# Fitting an antibody to the loops of a Mur ligase domain protein

An arginine stands in a proline-rich loop near the start of our target, a Mur ligase domain-containing protein from Nocardioides sp. Its positive tip can pair with acids, and its long stem offers a surface for rings to lie against.

Target: MEGSDVAAGLSARPVRPPLTPFRQIVDWLAAEAPVHADGDPTTLITGISLNSTRIVPGDLYAALPGAFTHGAEFARQALASGAVAVLTDSVGATMVPTGTPVAVVDAPRPLLGSLAAKI

Starting antibody variable domains (VH and VL): VH: QVQLQQSGAELMKPGASVKISCKATGYTFTKAYTAWVKQRPGHGLEWIGEIYPGNGDTNYNEKFKGKATFTADTSSNTAYMQLSSLTSEDSAVYYCARENPTSRAMDYWGQGTTLTVSS VL: DIQMTQTTSSLSASLGDRVTISCRASQDIRSNLNWYQQKPDGTVKLLIYYSDILQSGVPSRFSGSGSGTDYSLTISNLEQEDIATYFCQQSLDYPLTFGGGTKLEIK

This is the structural model for those sequences.
Amino acid sequence: MEGSDVAAGLSARPVRPPLTPFRQIVDWLAAEAPVHADGDPTTLITGISLNSTRIVPGDLYAALPGAFTHGAEFARQALASGAVAVLTDSVGATMVPTGTPVAVVDAPRPLLGSLAAKI
Amino acid sequence: QVQLQQSGAELMKPGASVKISCKATGYTFTKAYTAWVKQRPGHGLEWIGEIYPGNGDTNYNEKFKGKATFTADTSSNTAYMQLSSLTSEDSAVYYCARENPTSRAMDYWGQGTTLTVSS
Amino acid sequence: DIQMTQTTSSLSASLGDRVTISCRASQDIRSNLNWYQQKPDGTVKLLIYYSDILQSGVPSRFSGSGSGTDYSLTISNLEQEDIATYFCQQSLDYPLTFGGGTKLEIK
């Protein structure tokens, strides 16, 4: 990909993704559903991902329950890849490392569309 | 502790070139942008541009393209800015600064390098 | 380019006062605004990022506020060490740009 670094220079005018503090994420979620939040409210977020293998540094990781596994089982992996906060349910919250900014709602999936649009 | 140590003051003639150094300690030099800022008396602060030493990516303020050239030496953790075809308009104090990768703010600044261009 | 305007270029106040320094952007910068302090010896420090988040180690008498195009830095209980020039800076889009600065002097 070394030649692609020259092409990346051709994109020298990218739109910088805006920063969103965790407290703002919590406020947006709270307008839609009861939220319990813990961790540093000033943590800055630049994106959102549901897939722990496609984390971009600065992401909020949305850890959703699945049919066989809970997405929060991959929270440590997501954080190691650069996620800075987690959105999950009460089951997933028990799997999130202590000290991680975490927002807990009963049903995270219905909230993701509006949240992603605002980020 | 994060520190940026700049090279000393320069007295130059018009038409010459000069290279200002910025040695970084106390953080991972290859994982943060190093920004360059110009300050002339009465003109405030101007962002010249930045370099990401980890891959050599640069972003230049259009105003300074052709005037300033950034390089970085990862073996010595030192960023460089070369100013070419000097005129009296280039007389200023020049700062390097680290862009904090989380906040995108210039959270640590070098001490400044005074450049005087006179005939 | 996003232009940043600090209409007050200099300001005098007494020790213990509350001072507010204003900054306006030419377009909505979505709170992507930082405040810097430059001491008379040329030393530059970050005070506030993202319009209102206090940088580690900065005294709590400094605070930031604002949104959209209008932002402010407030210094409560002014101290002698606050003699400096204060610059706002937008970090939303390239080129990064600074306000013209507000020089603060103590009477």
């Amino acid at each position: 990909m070394e030649g692609s670094d020259v092409a990346a220079g051709l994109s020298a005018r990218p739109v910088r993704p805006p920063l969103t503090p965790f407290r703002q994420i919590v406020d947006w979620l709270a307008a839609e559903a009861p939220v319990h939040a813990d961790g540093d409210p000033t943590t800055l977020i630049t994106g959102i991902s549901l897939n722990s293998t496609r984390i971009v540094p600065g992401d909020l990781y949305a850890a959703l329950p699945g049919a066989f596994t809970h997405g929060a089982e991959f929270a440590r992996q997501a954080l190691a890849s650069g996620a800075v906060a987690v959105l999950t349910d009460s089951v997933g919250a028990t799997m999130v490392p202590t000290g991680t900014p975490v927002a807990v709602v009963d049903a995270p999936r219905p909230l993701l569309g509006s949240l992603a649009a605002k980020i | 502790q994060v520190q940026l140590q700049q090279s000393g003051a320069e007295l130059m003639k018009p038409g010459a070139s000069v290279k200002i150094s910025c040695k970084a300690t106390g953080y991972t030099f290859t994982k943060a942008y190093t920004a360059w800022v110009k300050q002339r008396p009465g003109h405030g602060l101007e962002w010249i541009g930045e370099i990401y030493p980890g891959n050599g990516d640069t972003n230049y303020n259009e105003k300074f393209k052709g005037k300033a050239t950034f390089t970085a030496d990862t073996s010595s953790n030192t960023a460089y800015m070369q100013l070419s075809s000097l005129t009296s308009e280039d007389s200023a104090v020049y700062y390097c600064a680290r862009e904090n990768p989380t906040s995108r703010a210039m959270d640590y600044w070098g001490q400044g390098t005074t450049l005087t261009v006179s005939s | 380019d996003i232009q940043m305007t600090q209409t007050t270029s200099s300001l005098s106040a007494s020790l213990g006062d509350r001072v507010t320094i204003s900054c306006r952007a030419s377009q909505d910068i979505r709170s992507n605004l930082n405040w810097y302090q430059q001491k008379p010896d040329g030393t530059v420090k970050l005070l506030i990022y993202y319009s209102d988040i206090l940088q580690s180690g900065v005294p709590s008498r400094f605070s930031g506020s604002g949104s959209g195009t209008d932002y402010s830095l407030t210094i409560s209980n002014l101290e002698q060490e606050d003699i400096a020039t204060y610059f706002c800076q937008q970090s939303l889009d390239y080129p990064l740009t600074f306000g013209g600065g507000t020089k603060l002097e103590i009477k």

Numbering runs sequentially along each chain, not by an antibody scheme, and the arginine is target Arg16. All structures here are computer models, and their effects on binding are predicted, not measured. Each variant is built on the running best and compared with it.

## Variant 1: Both chains near the arginine

Q: What happens with tyrosine in place of heavy-chain Asn59, histidine in place of heavy-chain Glu99 and light-chain Tyr94, and arginine in place of light-chain Leu92? Tyr94 hydrogen-bonds to and lies against target Arg16, Glu99 and Leu92 graze it, and Asn59 has no lasting contact.

A: Predicted affinity decreases sharply, and no reliable pose emerges. Removing an acid and adding a positive charge near Arg16 may be responsible, though the mutations cannot be separated.

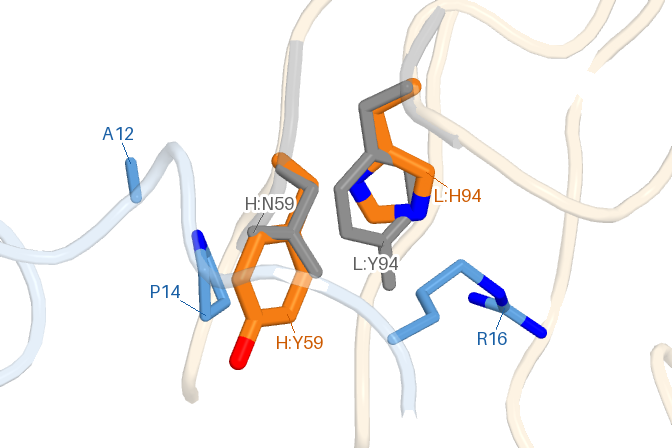
Light-chain Tyr94 to histidine and heavy-chain Asn59 to tyrosine, overlaid on the earlier pose near target Ala12, Pro14 and Arg16, with old side chains gray, new ones orange and the target blue. These views use one predicted model apiece and draw its polar contacts as dashes; the description keeps to bonds found in a majority of the models.

## Variant 2: CDR-H3 and CDR-L2

Q: What about arginine in place of heavy-chain Pro101, asparagine in place of Thr102 and tryptophan in place of Arg104, with phenylalanine in place of light-chain Tyr50? Pro101 has no stable contact, and Thr102 brushes target Leu19 and Leu44. Arg104 rests on target Arg16, Pro17 and Leu19, hydrogen-bonding to Pro17's backbone. Tyr50 covers target Leu19, Pro21 and Leu44, hydrogen-bonding to Leu19's backbone.

A: Predicted affinity increases, and this becomes the running best. Trp104 keeps the old contacts without placing a positive charge beside Arg16, a plausible but unisolated source of the gain. Phe50 keeps the packing without the hydrogen bond, while Arg101 and Asn102 touch only lightly. The pose shifts, and light-chain Arg30 leaves target Pro18.

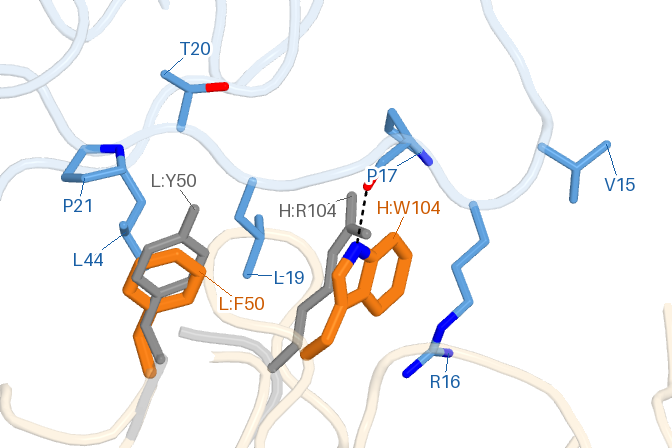
Heavy-chain Arg104 to tryptophan and light-chain Tyr50 to phenylalanine, with target Arg16, Pro17, Leu19, Pro21 and Leu44.

## Variant 3: Moving acids around

Q: How does the design fare with aspartate in place of heavy-chain Ser103 and light-chain Leu96, threonine in place of light-chain Asp52, and phenylalanine in place of light-chain Leu92? Ser103 skims target Leu19 and Leu44, Asp52 forms a salt bridge with target Arg23, and both light-chain leucines graze Arg16.

A: Computed binding goes down steeply, with no dependable pose. A charge beside the target's leucines could be costly, as could losing the salt bridge.

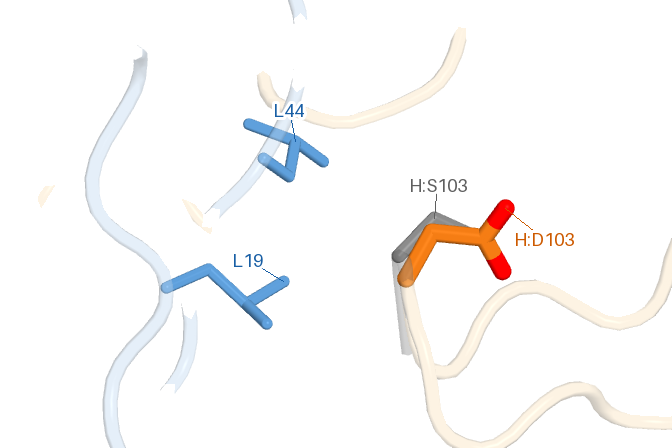
Heavy-chain Ser103 to aspartate, beside target Leu19 and Leu44.

## Variant 4: Exchanging rings

Q: What comes of tyrosine in place of heavy-chain Trp104 and light-chain Phe50, threonine in place of heavy-chain Asn102, and valine in place of light-chain Ile29? Trp104 sits on target Arg16, Pro17 and Leu19, and Phe50 on Leu19, Pro21 and Leu44. Asn102 brushes target Leu19, Leu44, Pro57 and Gly58, while Ile29 has no steady partner.

A: Predicted affinity holds about level, and the running best stays. Tyr104 loses packing against Pro17 but still hydrogen-bonds to its backbone, and Tyr50 covers the same patch as phenylalanine. Both positions seem to accept a different ring.

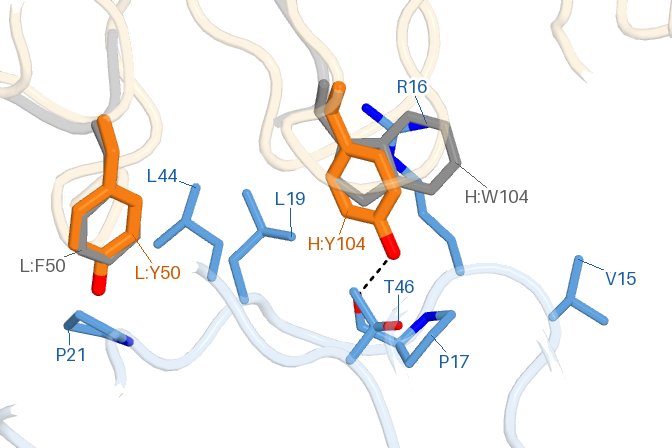
Heavy-chain Trp104 and light-chain Phe50 to tyrosine, among target Arg16, Pro17, Leu19, Pro21 and Leu44.

## Variant 5: Charge and bulk

Q: What follows from lysine in place of heavy-chain Asn102, plus asparagine in place of light-chain Asp52, leucine in place of Ser91 and aspartate in place of Leu92? Asn102 and Leu92 touch lightly, Asp52 pairs with target Arg23, and Ser91's backbone hydrogen-bonds to target Arg16.

A: The combination is predicted to weaken binding greatly, and the model finds no convincing pose. Leucine might crowd Arg16, but the altered charges are suspects too.

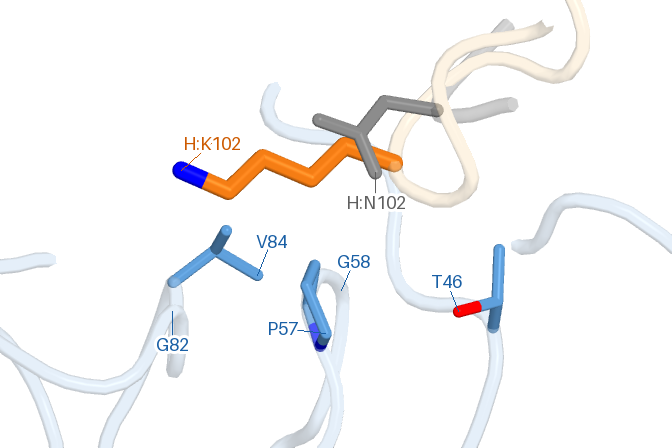
Heavy-chain Asn102 to lysine, near target Thr46, Pro57, Gly58, Gly82 and Val84.

## Variant 6: Proline in CDR-L3

Q: What does proline in place of light-chain Leu92 do? The leucine makes only glancing contact with target Arg16.

A: Computed binding hardly moves, so the leucine stays. Proline grazes Arg16 too, suggesting that this side chain contributes little.

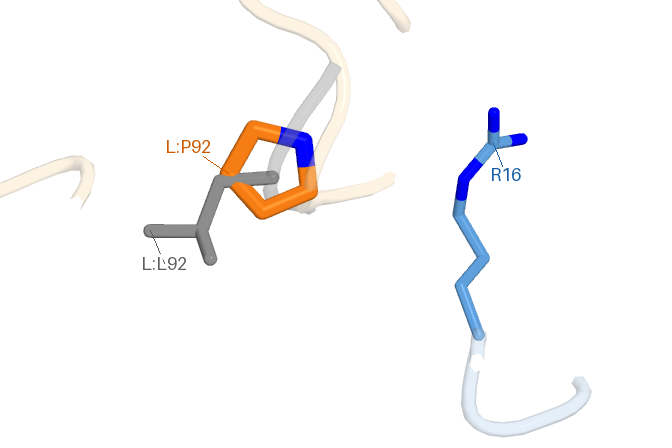
Light-chain Leu92 to proline, near target Arg16.

## Variant 7: An amide in CDR-H3

Q: How about asparagine in place of heavy-chain Ser103, which skims target Leu19 and Leu44?

A: The variant scores about level with the running best and is set aside. The pose shifts, but the same faint contacts remain, perhaps because leucine side chains offer an amide no hydrogen-bonding partner.

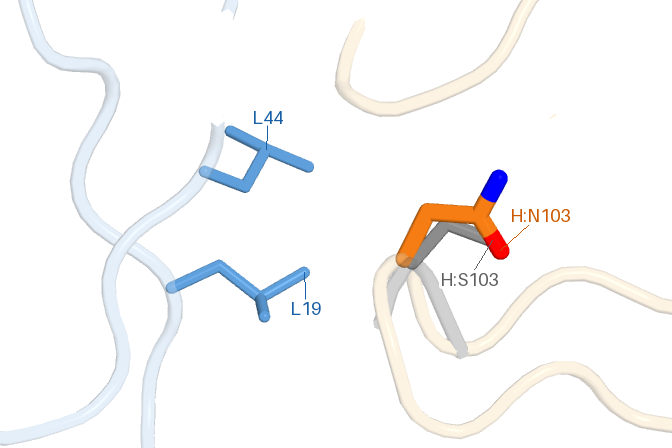
Heavy-chain Ser103 to asparagine beside target Leu19 and Leu44, with the old binder overlaid on the new pose.

## Variant 8: The light-chain face

Q: What if the light chain takes isoleucine in place of Tyr49, arginine in place of Phe50, leucine in place of Ser91 and glutamine in place of Tyr94? Framework Tyr49 leans on target Leu44, Phe50 covers Leu19, Pro21 and Leu44, and Ser91 and Tyr94 hold Arg16.

A: It scores far below the running best, without a trustworthy pose. Stripping away rings and putting a charge on a hydrophobic patch probably hurts, though Leu91 also appeared in variant 5.

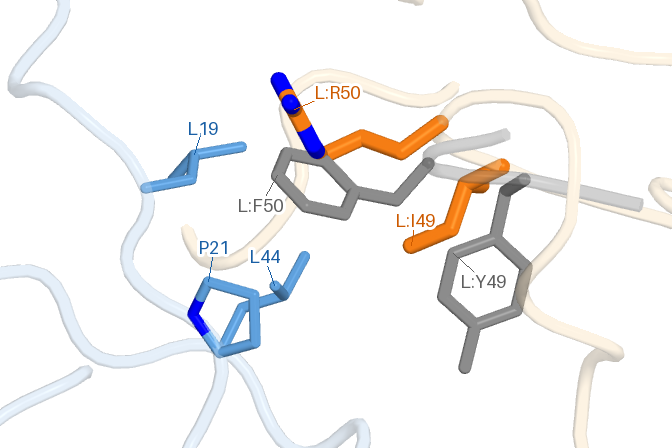
Light-chain Phe50 to arginine and Tyr49 to isoleucine, by target Leu19, Pro21 and Leu44.

## Variant 9: Acid to amide

Q: What is the effect of glutamine in place of heavy-chain Glu99? In the running best, this CDR-H3 glutamate forms a salt bridge with target Arg16.

A: Predicted affinity decreases, so glutamate stays. Glutamine only grazes Arg16. Since the two side chains are similar in size, the negative charge appears to be what counts.

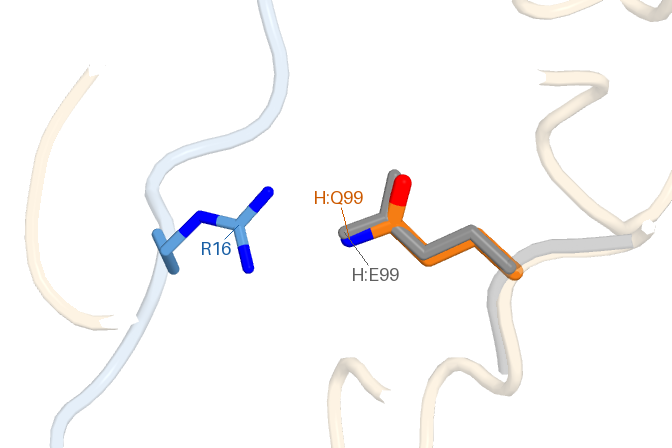
Heavy-chain Glu99 to glutamine at target Arg16, with the old binder overlaid on the new pose.

## Variant 10: One base for another

Q: What changes with lysine in place of heavy-chain Arg101, which just reaches target Thr46?

A: Predicted binding is essentially unchanged, and arginine is retained. Lysine makes no lasting contact, so that light touch seems to be worth little.

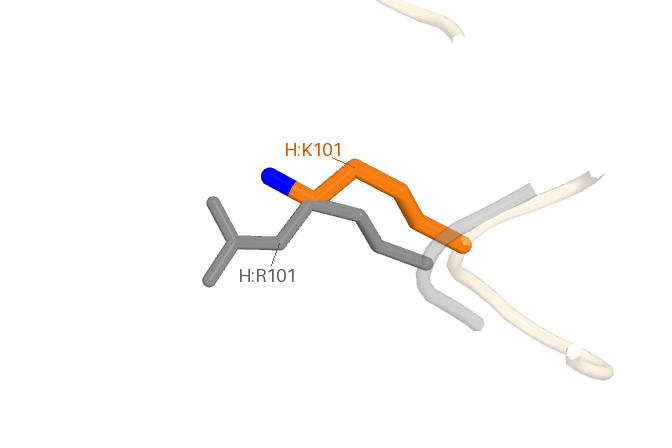
Heavy-chain Arg101 to lysine, with no target residue near enough to draw.

## Variant 11: A ring in CDR-L3

Q: What about tyrosine in place of light-chain Ser91, whose backbone hydrogen-bonds to target Arg16?

A: This one mutation is predicted to weaken binding severely, leaving no credible pose. Tyrosine has the same backbone atoms, so bulk is the likely problem. That would also fit both variants carrying leucine here.

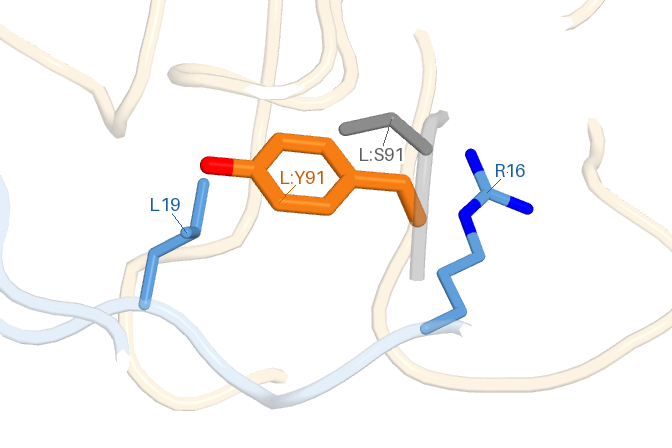
Light-chain Ser91 to tyrosine, near target Arg16 and Leu19.

## Variant 12: Leucine in CDR-H3

Q: How does leucine in place of heavy-chain Trp104 compare? The tryptophan lies on target Arg16, Pro17 and Leu19 and hydrogen-bonds to Pro17's backbone.

A: Computed binding goes down, and tryptophan stays. In a shifted pose, leucine still meets Arg16 and Leu19 but loses Pro17. Tyrosine also gave up that packing in variant 4, yet kept the hydrogen bond, so the missing donor or flat ring probably matters more.

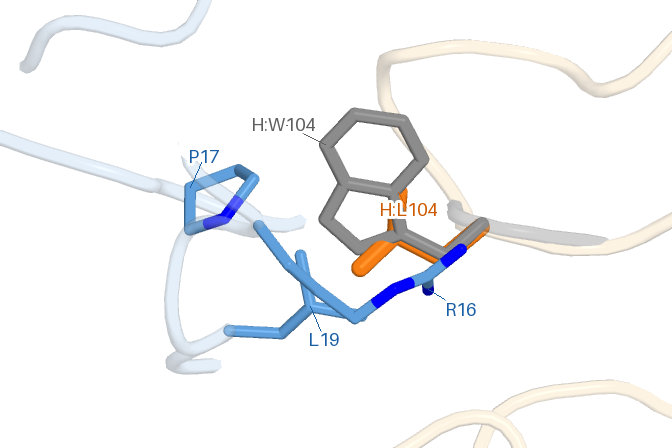
Heavy-chain Trp104 to leucine by target Arg16, Pro17 and Leu19, with the old binder overlaid on the new pose.

## Variant 13: Rings and a proline

Q: What results from proline in place of heavy-chain Asn102 and phenylalanine in place of Trp104, with tyrosine in place of light-chain Phe50 and phenylalanine in place of Ile53? Asn102 touches lightly, Trp104 holds target Arg16, Pro17 and Leu19, Phe50 covers Leu19, Pro21 and Leu44, and Ile53 meets Thr42 and Leu44.

A: Predicted affinity decreases dramatically, and no pose can be trusted. Tyr50 was tolerated earlier. Likelier causes are the missing donor at 104, proline distorting CDR-H3, or crowding at 53.

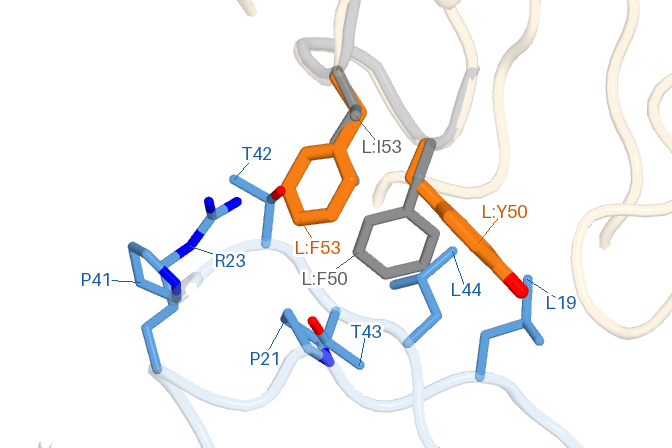
Light-chain Phe50 to tyrosine and Ile53 to phenylalanine, overlaid on the earlier pose near target Leu19, Pro21, Thr42 and Leu44.

## Variant 14: A flexible side chain in CDR-L2

Q: What happens with methionine in place of light-chain Phe50, the ring over target Leu19, Pro21 and Leu44?

A: It scores below the running best, which keeps phenylalanine. Methionine misses Pro21, the pose shifts, and light-chain Tyr49 comes off Leu44. Light-chain Arg30 gains contacts with target Pro18, Thr20 and Lys118, apparently not enough to compensate. A rigid ring may seat this patch better.

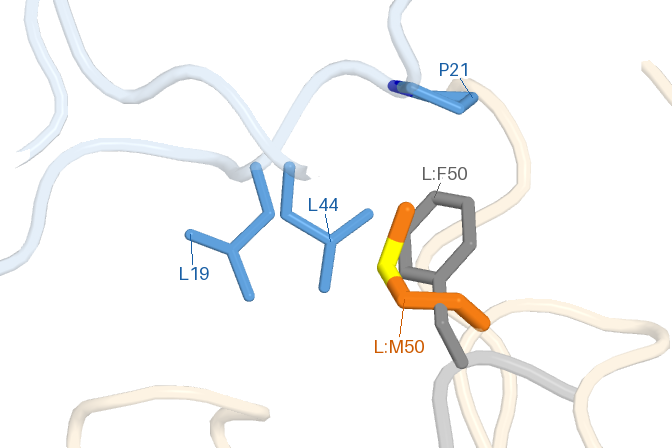
Light-chain Phe50 to methionine, against target Leu19, Pro21 and Leu44.

## Variant 15: Three loops at once

Q: What about phenylalanine in place of heavy-chain Lys31, glutamine in place of Asn100 and threonine in place of Ser103, with phenylalanine in place of light-chain Tyr94? Lys31 and Asn100 lack steady contacts, Ser103 skims target Leu19 and Leu44, and Tyr94 lies against Arg16.

A: Computed binding goes up, giving a new running best. Phe31 reaches from CDR-H1 to target Pro57 and Ser81, while the other mutated positions keep their roles. As the pose shifts, heavy-chain Arg101 settles against Pro57 and hydrogen-bonds through its backbone to target Thr46, and light-chain Asp52 loses its salt bridge. The wider footprint may explain the gain, though no single mutation can be credited.

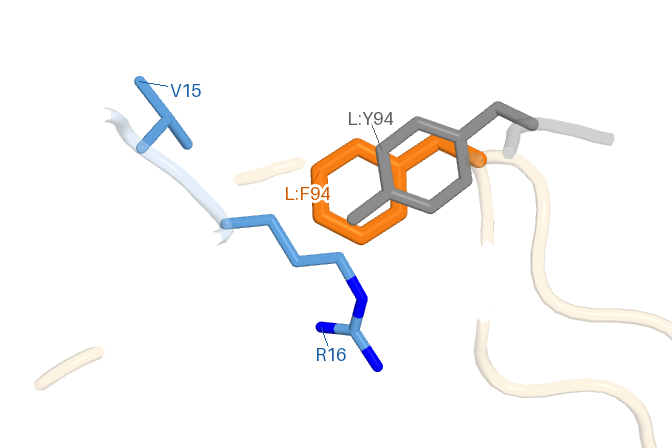
Light-chain Tyr94 to phenylalanine, beside target Val15 and Arg16.

## Variant 16: Moving a branch

Q: What does leucine in place of light-chain Ile53 do? The isoleucine now rests against target Leu44 alone.

A: The mutation is predicted to strengthen binding and is carried forward. Leucine keeps Leu44 and regains target Thr42, perhaps because branching farther from the backbone suits the shifted pose.

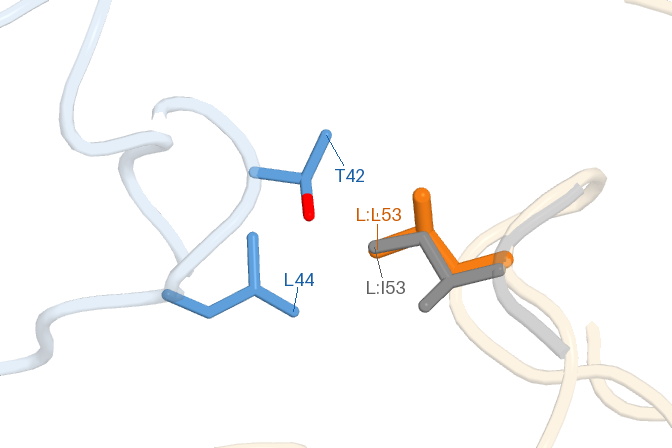
Light-chain Ile53 to leucine, with target Thr42 and Leu44.

## What this target wants

The best design is variant 16, which combines its mutation with those of variants 2 and 15. It scores far above the start, with a moderately confident predicted interface.

Final design: VH: QVQLQQSGAELMKPGASVKISCKATGYTFTFAYTAWVKQRPGHGLEWIGEIYPGNGDTNYNEKFKGKATFTADTSSNTAYMQLSSLTSEDSAVYYCAREQRNTWAMDYWGQGTTLTVSS VL: DIQMTQTTSSLSASLGDRVTISCRASQDIRSNLNWYQQKPDGTVKLLIYFSDLLQSGVPSRFSGSGSGTDYSLTISNLEQEDIATYFCQQSLDFPLTFGGGTKLEIK

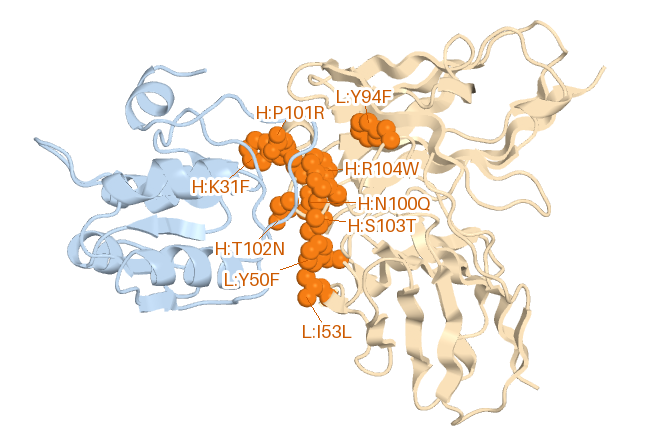
The final complex, with the target pale blue, the binder pale orange and side chains that differ from the start as orange spheres.

The predictions favor surrounding target Arg16 with acids and rings. Heavy-chain Glu50 and Glu99 form salt bridges with it, light-chain Phe94 lies against it, and a small light-chain Ser91 leaves it room. Heavy-chain 104 suits tryptophan or tyrosine, rings that can also hydrogen-bond to target Pro17's backbone.

Around target Leu19, Thr42 and Leu44, they favor hydrophobic cover from the light chain: Tyr49, a ring at 50 and leucine at 53. Heavy-chain Phe31 and Arg101 extend the interface to target Pro57, though their separate worth is untested.

The changes to avoid, by these predictions, are neutralizing heavy-chain Glu99, enlarging light-chain Ser91, and trading the rings at heavy-chain 104 or light-chain 50 for aliphatic side chains.